Copper resistance protein NlpE, from Bacteroidota, poses a problem of mixed chemistry. The site considered here spreads across strands and loops, where aromatic and aliphatic side chains sit among acids, bases and hydroxyl groups. A binder has to cover the greasy parts without leaving the polar ones short of partners.

The target sequence, possibly one domain of the protein: MKTQILASALALTLLISCNKKDDNKRPIDTAAPEATAMVNSKSCYQYASDKDTVSMTLAMSANNANGELIYKLAEKDRNTGTFSGTFIGDTLFADYTFDSEGTSSVREAVFLKSGDKLIEGNGEMEERSNKMCFKNPKKISFDSATIVLVKEDCR

The starting design, a 64-residue minibinder with two helices: GNPSNFFFFLLSEFYRRKIEEYAKKMKRLERLIKKASGKLRSVLIKDYPIYYFRYRRYKELLSQ

Structure prediction before any mutation:
Amino acid sequence: MKTQILASALALTLLISCNKKDDNKRPIDTAAPEATAMVNSKSCYQYASDKDTVSMTLAMSANNANGELIYKLAEKDRNTGTFSGTFIGDTLFADYTFDSEGTSSVREAVFLKSGDKLIEGNGEMEERSNKMCFKNPKKISFDSATIVLVKEDCR
Amino acid sequence: GNPSNFFFFLLSEFYRRKIEEYAKKMKRLERLIKKASGKLRSVLIKDYPIYYFRYRRYKELLSQ
Repeated sequence: MKTQILASALALTLLISCNKKDDNKRPIDTAAPEATAMVNSKSCYQYASDKDTVSMTLAMSANNANGELIYKLAEKDRNTGTFSGTFIGDTLFADYTFDSEGTSSVREAVFLKSGDKLIEGNGEMEERSNKMCFKNPKKISFDSATIVLVKEDCR
Repeated sequence: GNPSNFFFFLLSEFYRRKIEEYAKKMKRLERLIKKASGKLRSVLIKDYPIYYFRYRRYKELLSQ
């Protein structure tokens, strides 16, 4: 019964991870370019095996990232949705909002960018305010037992 | 019958059907996770709590 203590400690950490709402962002004195000069990069990534695909479109503006993410896995319903998040270093921390068979859900999604690859992050998840969040962001794993999306031409 | 009672009956039957649906999806997903390669298993594991929360919410809706 040792997991109860970890859940309590992670609640404080999860407030930081899941609490990213800034509803009053003031311009700072940094000489930022005008918004009309935005540079968007767009790239596409896919994992594919015999009967499974995971497809992402990734649009970036500075460290902000958004796009589509679709999981087509054999013998289960398809997850179709969009993500929005921010790169911190090479790691994308995003909220993934998706539908499957007419029901919508939100979970966190994390990817590590390594060259032309996006490595999906894995970790224990828990529910906070109707969103599935990683229980401990510092324990998210990108080891060889996870899927890797590889950059491809956008269609 | 009474139209409002009929409406609550239909809504309750919808929730019962959804509860059963997600209970079956969770059992099927457990089997898929056990059979999956390590690469795919990590993807499937993230869907399990989603199904569980949908299951739980339909149970809550039925009980009100």

All structures and binding outcomes here are computed, and none is measured. Each design changes the baseline, meaning the best binder so far, and is compared with it.

## Design 1: S42F and D47T

On the binder's second helix, S42 hydrogen bonds to target N122, while D47 forms a salt bridge with target K76 and a hydrogen bond with N79. With S42F and D47T together, the design is a far poorer predicted binder, and its placement on the target is uncertain. Lost polar pairing is a plausible cause, though either substitution could be responsible.

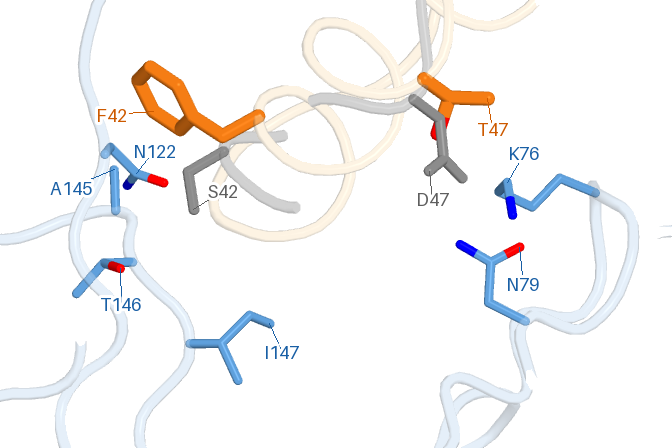
S42F and D47T with target K76, N79 and N122, showing old side chains in gray, new ones in orange and target residues in blue. Each close-up shows one of several predicted models, with close polar atoms joined by dashes; the text counts only contacts that most of the models share.

## Design 2: K25R and R54A

K25, on the first helix, pairs with target D77 and E101. R54, on the second, hydrogen bonds to target S100, S105 and the T103 backbone. Combining K25R and R54A gives a much poorer predicted binder. R25 keeps only the E101 bridge, and A54 makes no lasting contact. Removing arginine's hydrogen bond donors probably hurts, but the effects are not separated.

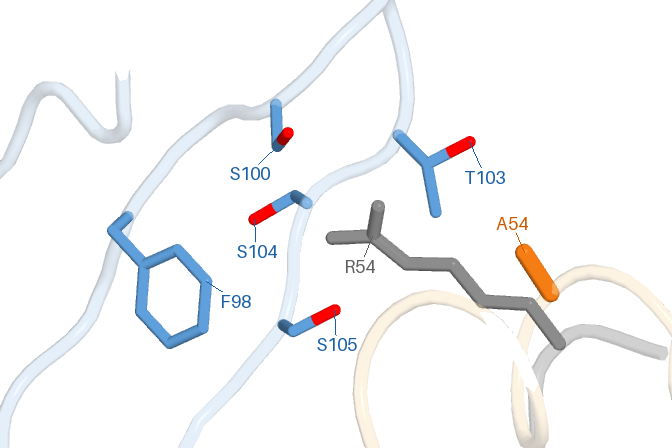
R54A with target S100, T103 and S105.

## Design 3: Y51Q and F53L

These substitutions replace two second-helix aromatics: Y51, which hydrogen bonds to target D77, and F53, which rests against target E127. The result is a far poorer predicted binder. L53 still touches E127, but Q51 finds no stable partner, and binder R54 loses its bond to target S100. The rings may help seat this stretch of helix.

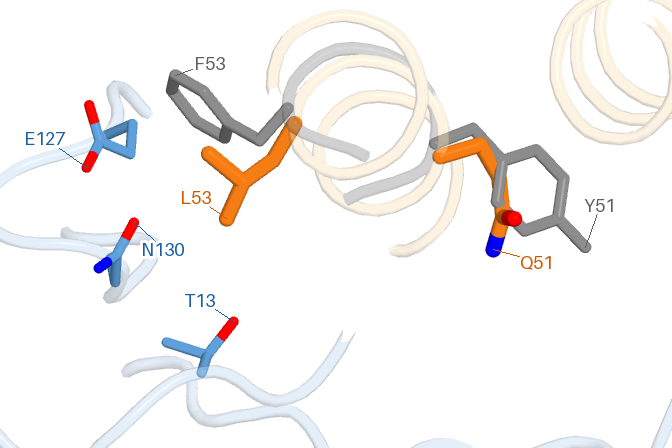
F53L and Y51Q with target T13, E127 and N130, the old binder overlaid on the new pose.

## Design 4: D47S

Here the binder aspartate that engages target K76 and N79 becomes serine. This alone makes a much poorer predicted binder. S47 still touches K76, but both the salt bridge and the N79 hydrogen bond disappear. A short, neutral hydroxyl apparently cannot stand in for the carboxylate.

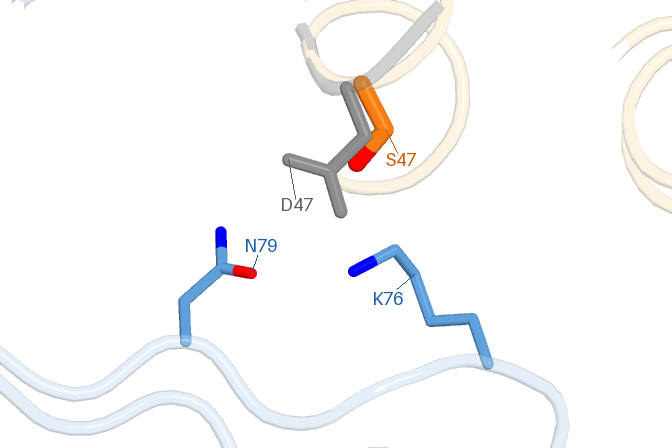
D47S with target K76 and N79.

## Design 5: L44K and I50R

Two hydrophobic residues on the second helix turn basic. L44 lies against target L73, and I50 against target F98, S105 and M132. The design is a poorer predicted binder. K44 still reaches L73. R50 retains F98 and bridges to target E101, but leaves S105 and M132 and approaches the positive target K76. Lost packing and repulsion may outweigh the new bridge.

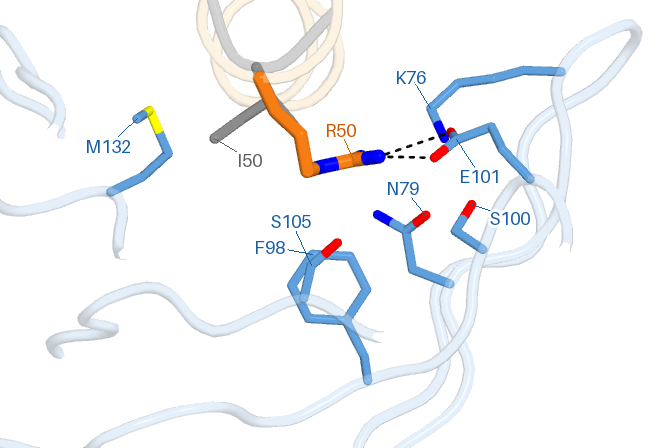
I50R with target K76, F98, E101 and M132, the old binder overlaid on the new pose.

## Design 6: L32I and Y58W

L32 on the first helix leans on target E75, while Y58 on the second only grazes target T103. L32I with Y58W yields a poorer predicted binder. I32 keeps the E75 contact, and W58 has no consistent partner. These small contact changes do not explain the decline.

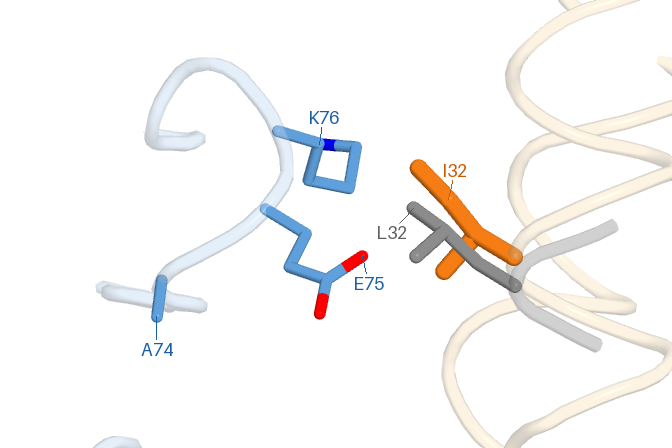
L32I with target A74, E75 and K76.

## Design 7: D47L

Leucine replaces the binder's acidic partner for target K76 and N79, keeping a similar shape without the charge. It produces a far poorer predicted binder. L47 lies against target D77 instead, and binder K25 loses its bridge to that residue. As with serine, the missing carboxylate is the likely problem.

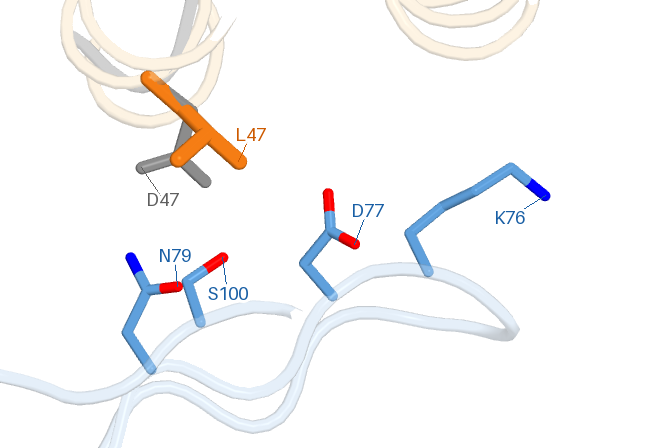
D47L with target K76, D77 and N79.

## Design 8: V43W and R57P

On the second helix, V43 nestles against target Y71 and I147, and R57 just brushes target N130. Introducing V43W and R57P makes a far poorer predicted binder, with no reliable bound arrangement. Tryptophan could overfill the valine's space, and proline could disrupt the helix; this pair cannot tell us which matters.

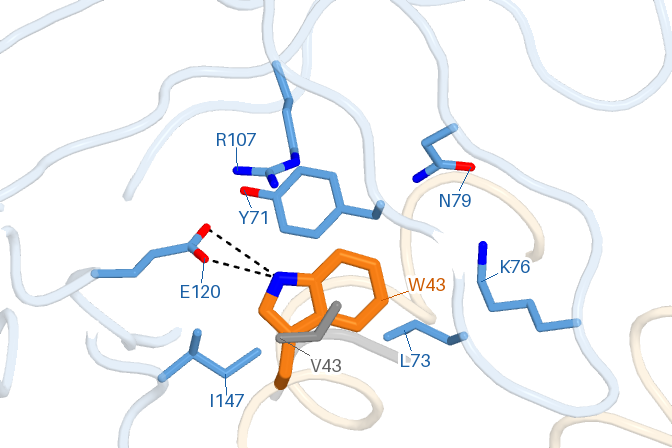
V43W with target Y71, L73 and I147.

## Design 9: K39Y

K39, near the start of the second helix, touches target T146. With tyrosine there, the design is a much poorer predicted binder. Yet Y39 packs against target Y47, D52, T146 and I147 and hydrogen bonds to target S49 and D52. Binder L40 and S42 lose contacts, so the ring may shift its neighbors, but the contacts offer no clear explanation.

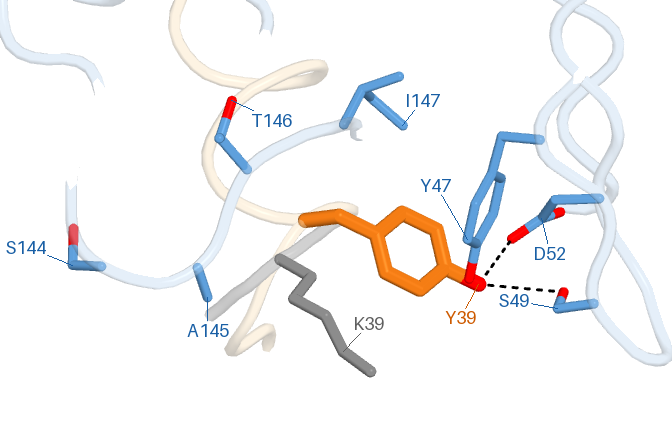
K39Y with target Y47, S49, D52 and T146.

## Design 10: K46R and I50Y

K46, on the second helix, lies along target R107 and M125, bridges to E120 and hydrogen bonds to N122. One turn away, I50 covers target F98, S105 and M132. Enlarging both through K46R and I50Y gives a far poorer predicted binder. No dependable pose emerges, perhaps because one or both side chains crowd the interface.

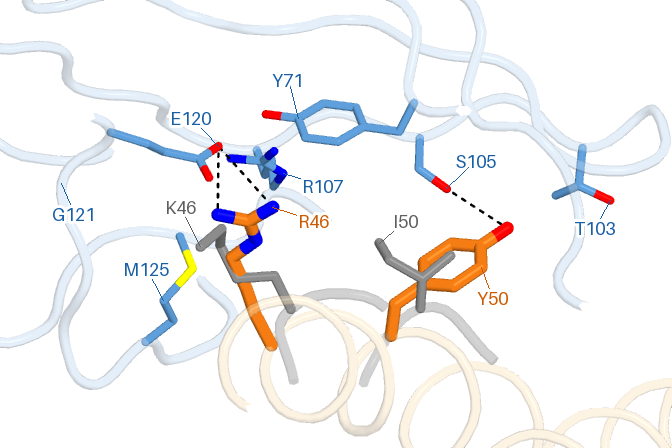
K46R and I50Y with target S105, R107, E120 and M125.

## Design 11: D47I and I50W

This pair changes the binder's link to target K76 and N79 along with its packing against F98, S105 and M132. A far poorer predicted binder results, again without a trustworthy pose. Losing the carboxylate could suffice, judging by the earlier single substitutions, so tryptophan's own effect is unknown.

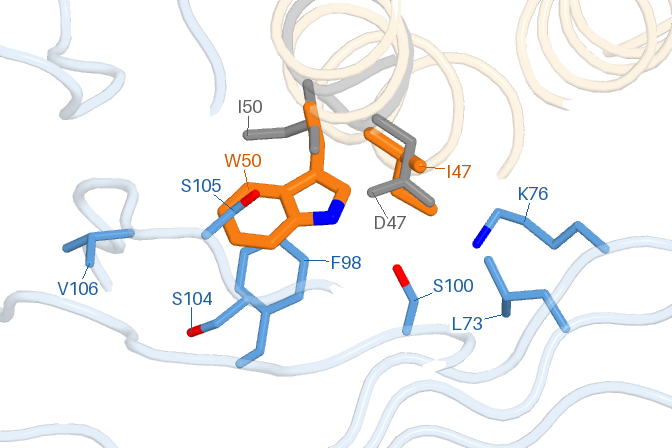
I50W and D47I with target K76, F98 and S105, the variant overlaid on the earlier design's pose.

## Design 12: S37D and S63A

S37 sits in the loop between the binder's helices and S63 near its C-terminus; neither holds a steady target contact. With S37D and S63A, the design is a better predicted binder and becomes the baseline. The new residues also stay off the target, so contacts do not explain the gain. Aspartate might stabilize the start of the second helix, or alanine might favor helical structure.

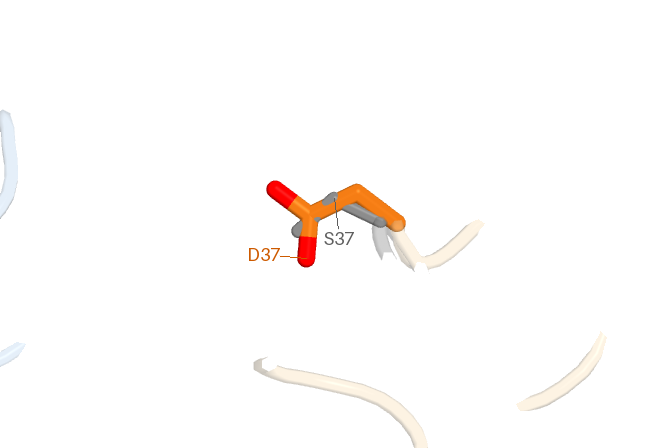
S37D, with no target residue close enough to be drawn.

## Design 13: R28K

R28, on the first helix, hydrogen bonds to the backbone of target E75. The lysine version is about as good a predicted binder as the baseline and is not carried forward. K28 preserves that bond and packs against E75, suggesting that either long, basic donor serves.

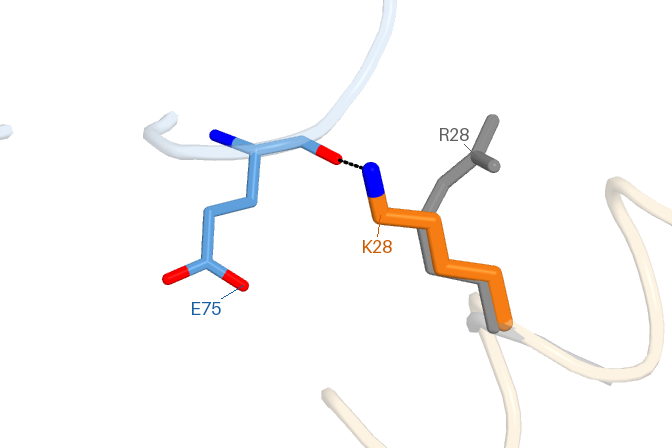
R28K with target E75.

## Design 14: K46P

Proline replaces the binder lysine that reaches target R107, E120, N122 and M125. The design is a far poorer predicted binder. Of those partners, P46 retains only R107. The cost probably reflects the lost salt bridge and hydrogen bond, along with proline's strain on the helix.

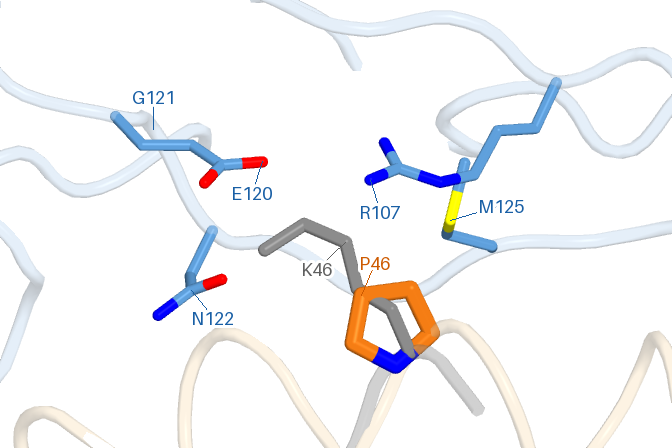
K46P with target R107, E120, N122 and M125.

## Design 15: E21I and K46R

E21 on the first helix sits near the like-charged target E101, while binder K46 engages target R107, E120, N122 and M125. Pairing E21I with K46R gives a much poorer predicted binder. I21 hardly reaches E101. R46 keeps the E120 bridge but loses the N122 bond and brings its charge close to R107. Arginine may fit this spot badly, although it is never tested alone.

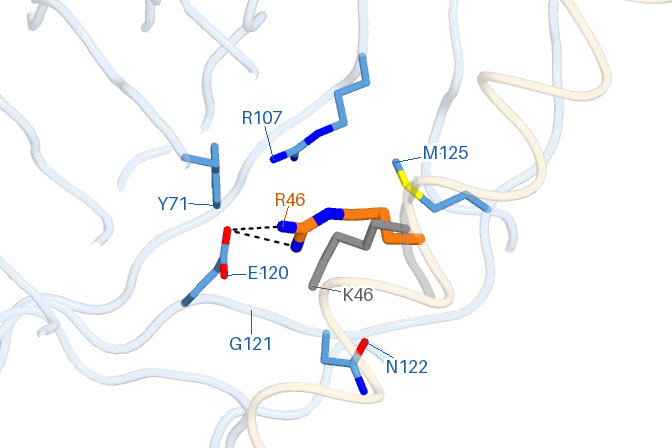
K46R with target R107, E120, N122 and M125.

## Design 16: D47L

D47L returns, now on the baseline carrying S37D and S63A, where the aspartate still pairs with target K76 and N79. It is a poorer predicted binder here too, by a smaller margin. L47 only skims target K76, N79, F98 and S100, again suggesting that hydrocarbon cannot replace the polar interactions.

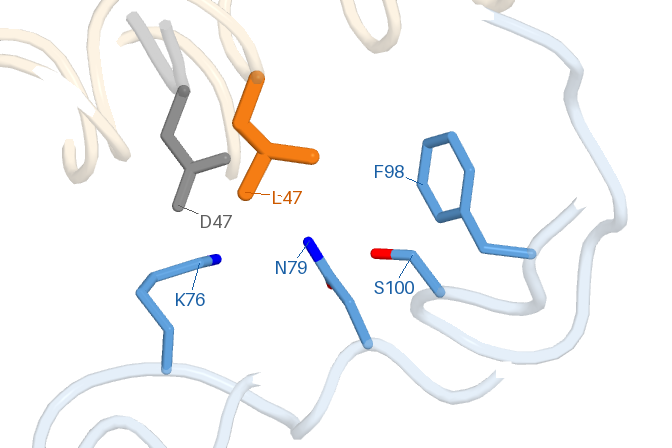
D47L with target K76, N79, F98 and S100.

## Design 17: E21L and Y58D

Binder E21 lies near target E101, and in this baseline binder Y58 packs against and hydrogen bonds to target T103. E21L with Y58D makes a far poorer predicted binder. L21 scarcely meets E101, D58 has no lasting contact, and binder R54 loses its bonds to target S100 and T103. That disruption may outweigh any relief of charge repulsion.

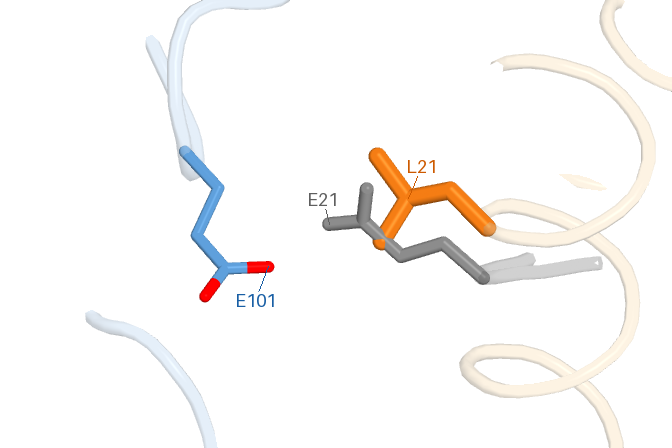
E21L with target E101.

## Design 18: L40A

L40, early in the second helix, presses against target D52 and L73. Trimming it to alanine gives a better predicted binder, which becomes the baseline. A40 makes only glancing contact with those residues. Elsewhere, binder Y22 gains a hydrogen bond to target T103, and binder K25 and L29 pack against target E101 and K76. The smaller side chain may let the first helix settle more favorably, despite losing the K25 bridge to target D77 and the S42 bond to target N122.

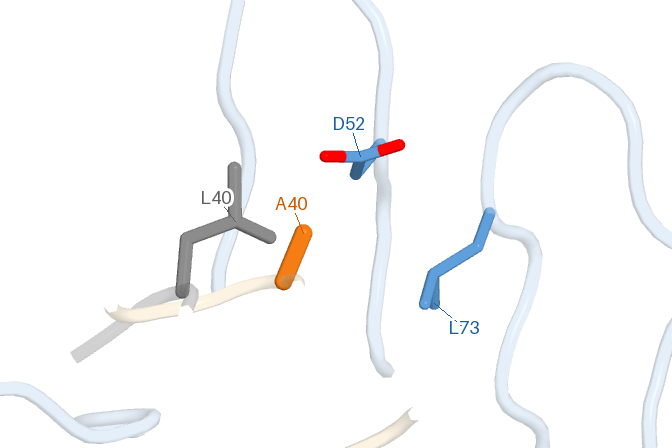
L40A with target D52 and L73.

## What the target wants

The best design carries S37D, L40A and S63A. It is a far better predicted binder than the start, with a confidently modelled interface.

Its sequence: GNPSNFFFFLLSEFYRRKIEEYAKKMKRLERLIKKADGKARSVLIKDYPIYYFRYRRYKELLAQ

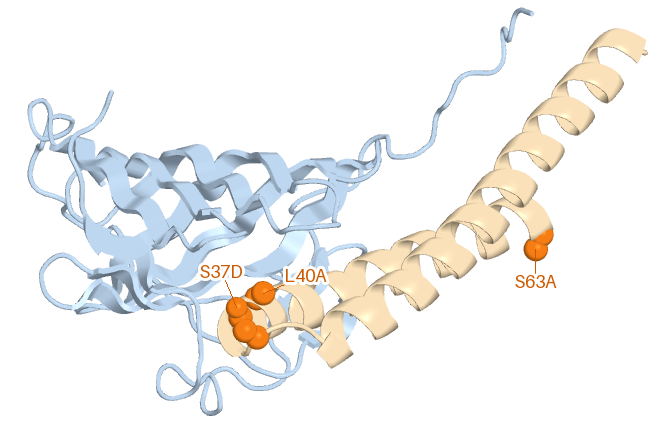
The final complex, with the target in pale blue, the binder in pale orange and side chains that differ from the start as orange spheres.

The predictions favor an interface carried mainly by the second helix. The clearest preferences are aspartate at binder position 47, facing target K76 and N79, and lysine at 46, reaching target E120 and N122. Paired substitutions suggest, less firmly, keeping R54 for the target's S100, T103 and S105, and aromatics at binder positions 51 and 53.

Modest hydrophobic side chains appear to suit the packing sites: binder V43 and L44 around target Y71, L73 and I147, and binder I50 against target F98 and M132. Position 40 favors alanine over leucine. On the first helix, binder K25 pairs with target E101, and position 28 accepts arginine or lysine beside target E75.

The predictions argue against neutral replacements for D47, proline at 46 and tyrosine at 39, and counsel caution with bulky residues at 43 and 50. Extra contacts at one position do not guarantee a better predicted binder, so judge each side chain by how the whole interface settles around it.